Biochemist: The target is nicotinamide-nucleotide amidase from Actinomycetes, possibly a single domain of it: MSAVYRGGVVVYATDLKAELAGVPEDLLAAVGPVHPDTAAALATGVRMRLGADYGLATTGVAGPDPQAGVSAGTVYVAAAGARSVQVRKLQLNGDRETIRRASVQAVLELGAALVAEELD

The starting minibinder is: SNRYRLTFMMLEGLFMAMLRHGIEEPVIAITPKQLEGIQEFFEEVAEEYPDDDEKIIETLTEFIKEVFGGISDAIIEDGVKIAVKNYREEQ

Predicted complex (target, then binder):
Amino acid sequence: MSAVYRGGVVVYATDLKAELAGVPEDLLAAVGPVHPDTAAALATGVRMRLGADYGLATTGVAGPDPQAGVSAGTVYVAAAGARSVQVRKLQLNGDRETIRRASVQAVLELGAALVAEELD
Amino acid sequence: SNRYRLTFMMLEGLFMAMLRHGIEEPVIAITPKQLEGIQEFFEEVAEEYPDDDEKIIETLTEFIKEVFGGISDAIIEDGVKIAVKNYREEQ
Repeated sequence: MSAVYRGGVVVYATDLKAELAGVPEDLLAAVGPVHPDTAAALATGVRMRLGADYGLATTGVAGPDPQAGVSAGTVYVAAAGARSVQVRKLQLNGDRETIRRASVQAVLELGAALVAEELD
Repeated sequence: SNRYRLTFMMLEGLFMAMLRHGIEEPVIAITPKQLEGIQEFFEEVAEEYPDDDEKIIETLTEFIKEVFGGISDAIIEDGVKIAVKNYREEQ
């Protein structure tokens, strides 16, 4: 039962992005937390820092209010592997829970596709 | 289709639980060994307890605590509950 390799960490707060996942501080200052470059840096950083093969990340505004000039429903999902980083922009409608569920479904679809591509 | 279907169902539960617990930018890093191990164990536990979702949840929760560090017990418990609910809805 215990043969499974331990690895994986989650970033719990926005203020930890630069320290835990290695997102460059000047990138965050230039483009903010909700941006395709930030999502890519999160996915890449978590993968590299934890010594894993795949990293998955979401960032966005679930609402109802905008954040940092970004409207509710704007979400970036990213998947990073050994050879590539893929980012998808979503413009979602609905309440906070609906936006969050759609965001999670999107990052997992992106991750599953990347895993299938790279394991071949 | 996806040979890691149950693993990604578990990851879905964990991501949703992280968001519901106030984590704004949830991330997960995973290895091929973890992809395989979660898939196989989820299948085994669901087959072992085909009518006892509470036992499935209990057993998977203890397993996921061993697979992923850096996730609180409360988030893991809620994430596993979401995954098992979704699994049941597909059955």

Structural biologist: All structures and binding effects here are computed by a model, not measured.

Biochemist: What does A29G do?

Structural biologist: It is predicted to be very helpful and becomes the baseline. Ala29, in the binder's strand, rests against target Val46 and Leu50. Glycine only grazes the surface, and binder Thr31 loses target Ala52. Since the flanking residues form backbone hydrogen bonds with a target strand, removing the methyl may let the strands fit more comfortably.

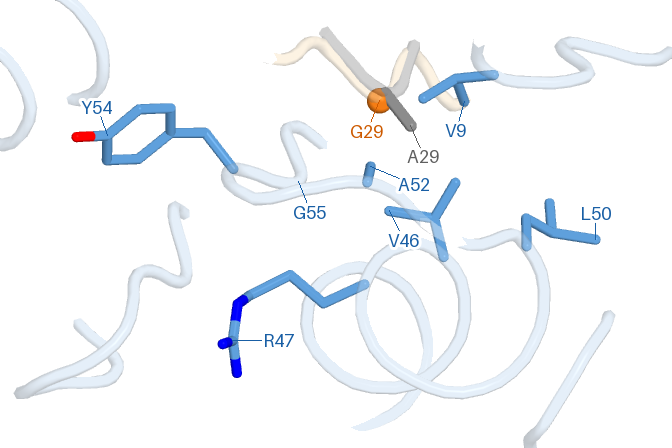
A29G near target Val46, Leu50 and Gly55, with the old side chain gray, the new one orange and target residues blue. Here and below, any dashes link polar atoms that lie close in one sampled model; the text counts only contacts that most of the models share.

Biochemist: How about L19I with V27L?

Structural biologist: The pair scores below the baseline and is dropped. In the first helix, Ile19 still touches target Arg100 but lacks leucine's backbone hydrogen bond to it. On the strand, Leu27 adds target Tyr12, Lys17 and Val46 to valine's partners. Binder Arg20 also loses its salt bridge to target Glu97. The lost polar bonds may outweigh the added packing, but neither swap is isolated.

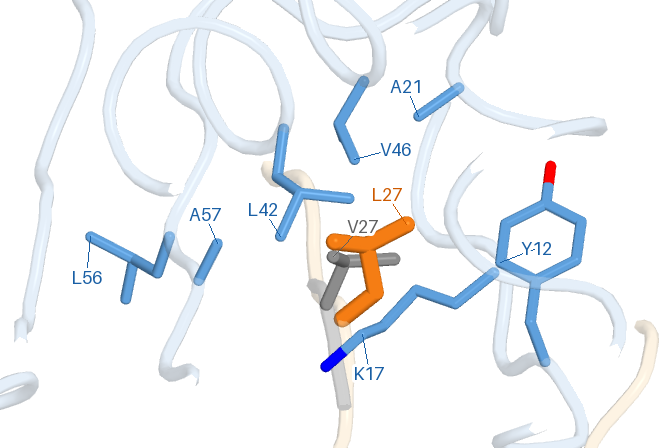
V27L among target Tyr12, Lys17, Leu42, Val46 and Ala57.

Biochemist: And M16R?

Structural biologist: The design is much less likely to bind, by the model, so methionine stays. From the first helix, Met16 lies against target Arg100, Arg101 and Val104. Arginine keeps Val104 but brings positive charge close to Arg101, and repulsion probably explains the cost. The binder also loses Arg20's salt bridge and Pro26's backbone bond to target Thr58.

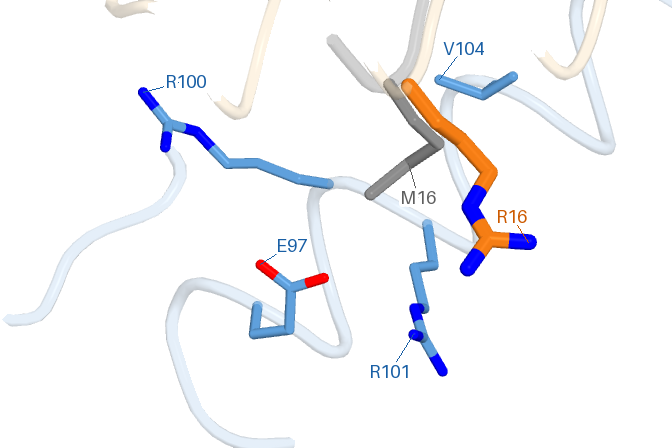
M16R beside target Arg100, Arg101 and Val104.

Biochemist: What happens with G37Y and F68M?

Structural biologist: Together they are predicted to be harmful and are discarded. Gly37, in the second helix, has no steady partner, while tyrosine brushes target Met1 and Tyr5. Loop residue 68 trades a light touch on target Val11 for contact with Val9. These changes don't explain the decline.

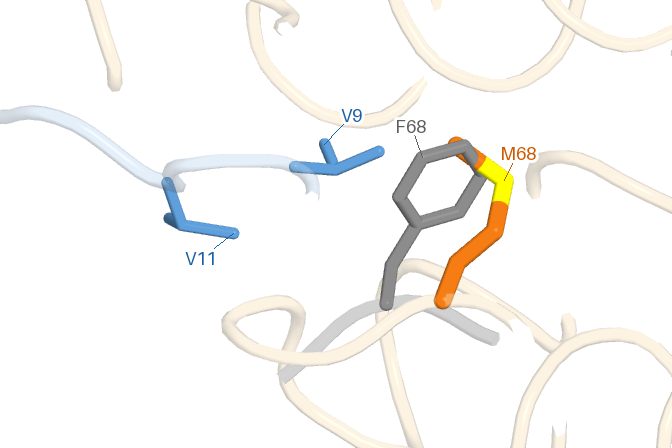
F68M near target Val9 and Val11.

Biochemist: What about F8Y with P32R?

Structural biologist: This design is predicted to bind better and becomes the baseline. In the first helix, Tyr8 keeps target Ala112 but gives up Leu108 and Gly111, while binder Leu11 picks up Leu108. In the second helix, Arg32 retains proline's contacts with target Asp53 and Tyr54, adding a salt bridge and a backbone hydrogen bond to Asp53. Binder Gln34 also gains a hydrogen bond to target Val9's backbone. Charge pairing is a plausible cause, though the swaps share the credit.

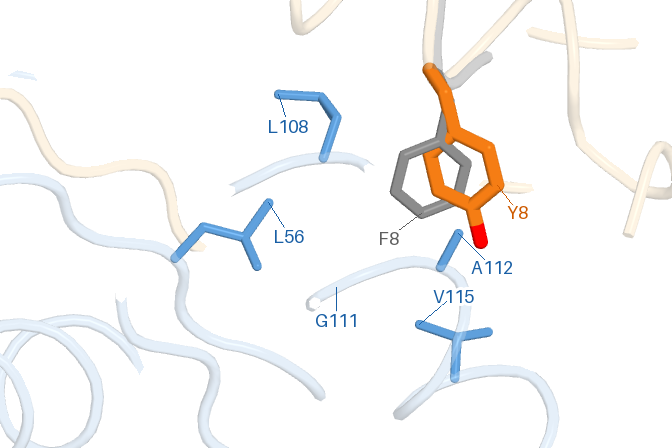
F8Y near target Leu108, Gly111 and Ala112.

Biochemist: Does P26S matter?

Structural biologist: It is predicted to be harmless but no help, so proline stays. Either residue in this binder loop bonds backbone to backbone with target Thr58, which may make the side chain secondary.

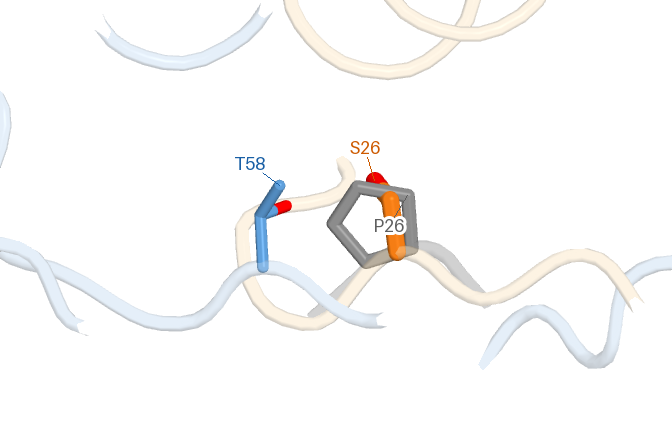
P26S beside target Thr58.

Biochemist: And the Y4I swap?

Structural biologist: It scores level with the baseline and isn't kept. Tyr4, in a loop, leans on target Val115, whereas isoleucine finds no lasting partner. The binder shifts and loses Gln34's hydrogen bond, so both interactions look dispensable.

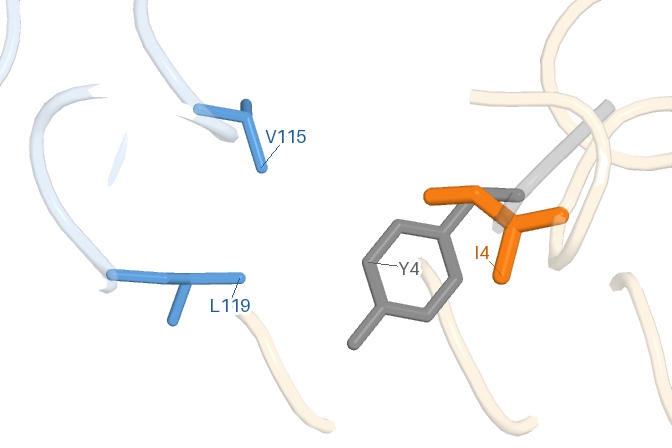
Y4I near target Val115 and Leu119.

Biochemist: How do Q34Y and F68W fare?

Structural biologist: The model makes binding less likely, so both are dropped. Tyr34 gives up glutamine's bond to target Val9 and contact with Val11, meeting Arg6 and Gly7 instead. Trp68 also leaves target Val11, for Gly7 and Gly8. The binder shifts, and its Phe15 loses target Leu56 and Val107. The bulkier rings may together pull it out of position.

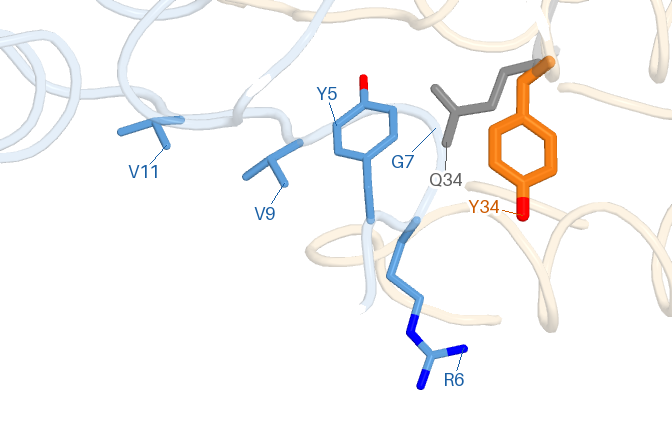
Q34Y near target Arg6, Gly7, Val9 and Val11.

Biochemist: What comes of E12Y with G37M?

Structural biologist: Predicted binding is about unchanged, and the baseline stands. Although the binder shifts, Tyr12 in its first helix covers target Val104 and Leu108 just as glutamate does, apparently adding little. Met37, like glycine, makes no steady contact.

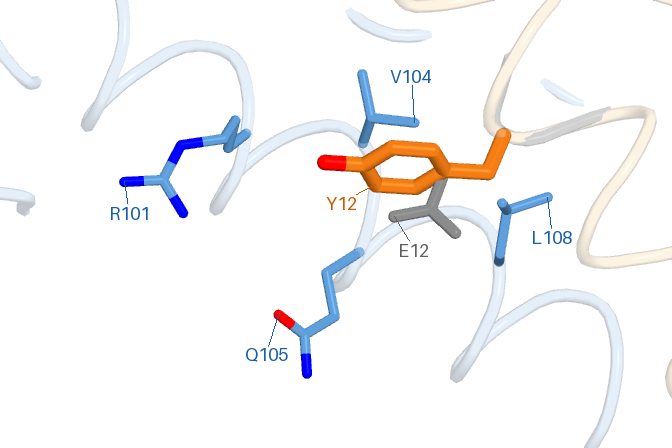
E12Y beside target Val104 and Leu108.

Biochemist: What does R20Y change?

Structural biologist: It is predicted to be neutral, so arginine remains. Arg20, in the first helix, pairs with target Glu97 but sits near positive Arg101. Tyrosine touches and hydrogen-bonds to Glu97 instead. Losing both an attraction and a repulsion may even out.

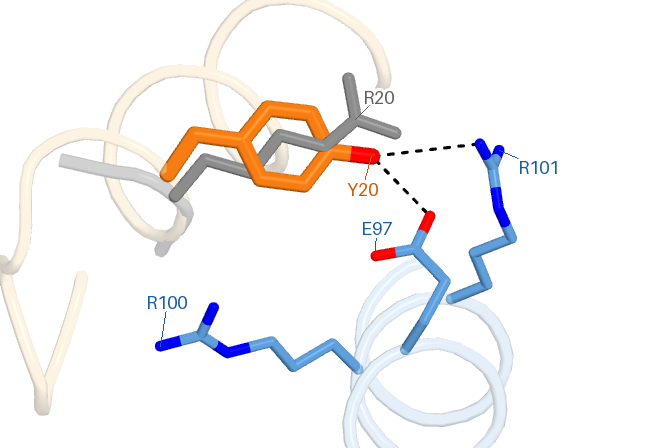
R20Y near target Glu97 and Arg101.

Biochemist: And G69P?

Structural biologist: It scores about the same and is left out. This loop glycine only skims target Val10, Val11 and Tyr12. With proline, those contacts fade and the binder shifts, suggesting they contribute little.

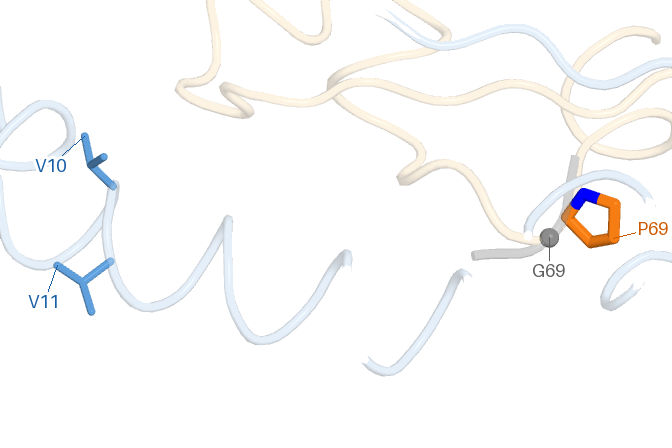
G69P near target Val10 and Val11.

Biochemist: How does E25H do?

Structural biologist: Binding is about as likely as before, by the model, and glutamate stays. In the loop before the strand, Glu25 touches target Leu42 and Thr59. Histidine exchanges Leu42 for Leu16 and hydrogen-bonds to Thr59, seemingly an even trade.

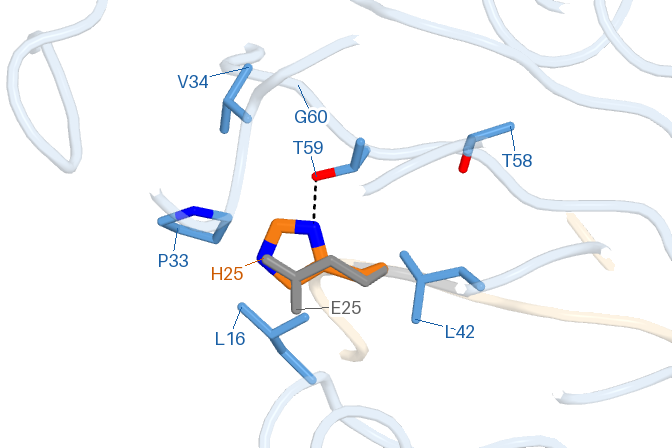
E25H among target Leu16, Leu42 and Thr59.

Biochemist: What about F15L with I28P?

Structural biologist: They are predicted to bind worse than the baseline, and neither is kept. Phe15 spans target Leu56, Val104, Val107 and Leu108, while the smaller leucine reaches only Val104 and Leu108. Pro28 touches target Leu56 and keeps a backbone bond to it, but proline lacks an amide hydrogen and generally suits strands poorly. The binder shifts and loses Arg20's salt bridge. Either swap could be responsible.

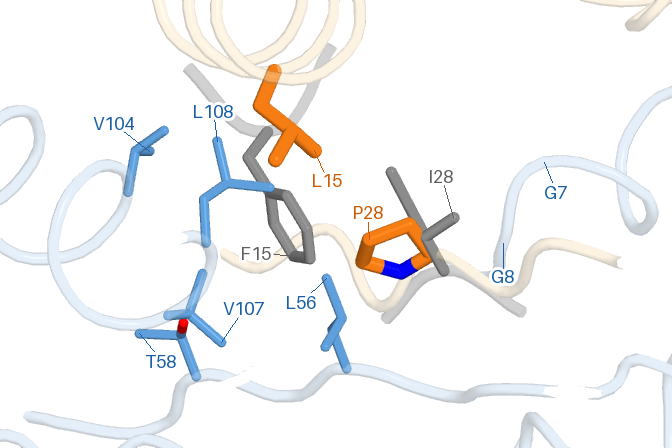
F15L and I28P near target Leu56, Val104, Val107 and Leu108.

Biochemist: Does E24Q have an effect?

Structural biologist: It is predicted to be harmless, without a gain, and is set aside. The binder shifts, but either loop residue only brushes target Thr58 and Thr59, so charge here seems unimportant.

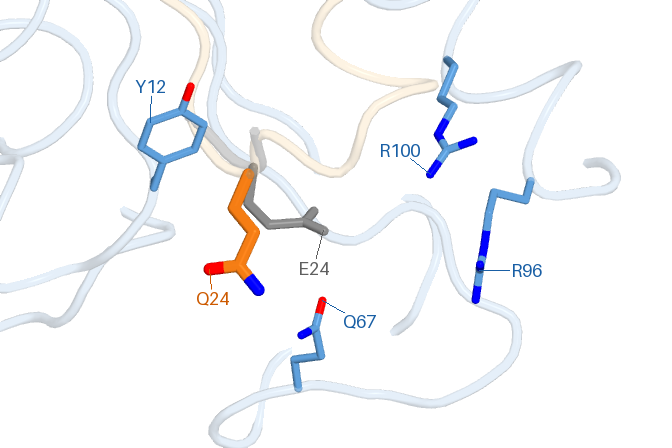
E24Q with target Tyr12, Arg96 and Arg100.

Biochemist: And I30M?

Structural biologist: The design scores on a par with the baseline, so isoleucine stays. Methionine preserves the strand's backbone bonds to target Asp53 and Tyr54 but loses the packing against Tyr54. Binder Leu35 also leaves target Tyr54 and Val115. The backbone pairing may be what counts here.

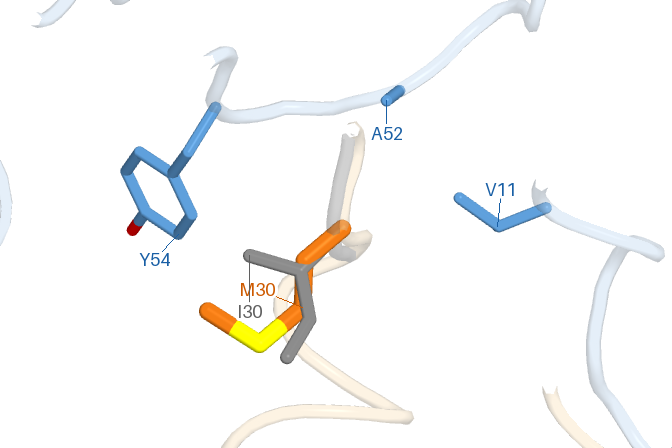
I30M near target Ala52 and Tyr54.

Biochemist: What do P26A and F63M do?

Structural biologist: They make no real difference to predicted binding and aren't adopted. Ala26 keeps the backbone bond to target Thr58, as serine does. Position 63, in the third helix, has no steady target contact with either side chain.

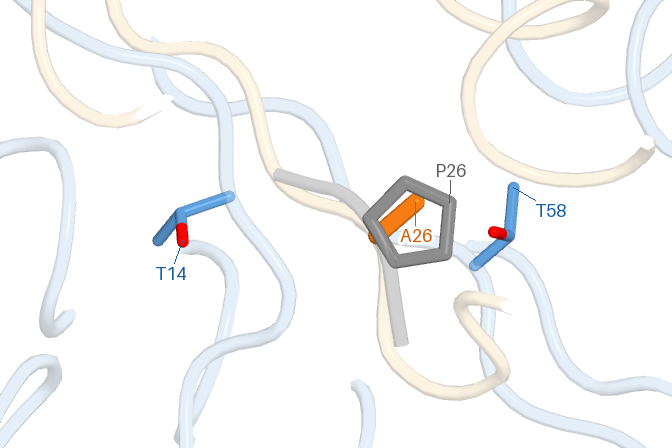
P26A near target Thr14 and Thr58.

Biochemist: Which design is best overall?

Structural biologist: The one carrying A29G, F8Y and P32R. It is predicted to bind far better than the start, with a confidently modelled interface.

Its sequence is: SNRYRLTYMMLEGLFMAMLRHGIEEPVIGITRKQLEGIQEFFEEVAEEYPDDDEKIIETLTEFIKEVFGGISDAIIEDGVKIAVKNYREEQ

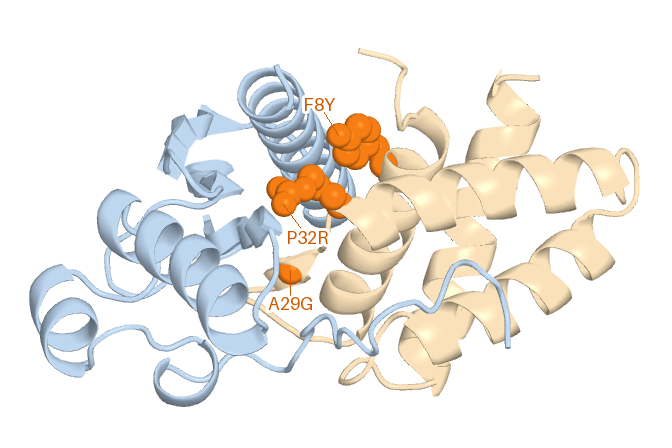
The final complex, with the target pale blue, the binder pale orange and side chains that differ from the start as orange spheres.

Biochemist: So what does this target want from a binder?

Structural biologist: The predictions favor backbone pairing from binder positions 26, 28 and 30 to target Thr58, Leu56, Tyr54 and Asp53, with glycine rather than alanine at 29. Beside that strand, they favor a helix covering the hydrophobic patch around target Val104 and Leu108, with aromatic Phe15, uncharged Met16 and Leu19. Arg32 opposite target Asp53 is favored too, though only in combination with Tyr8. Binder positions 4, 20, 24, 25, 26, 30 and 69 tolerate the side chains tried.

The clearest thing to avoid is positive charge at binder position 16, beside target Arg101. On evidence from paired swaps only, the predictions also disfavor Leu15 with Pro28, Ile19 with Leu27, and replacing Phe68 while adding tyrosine at 34 or 37.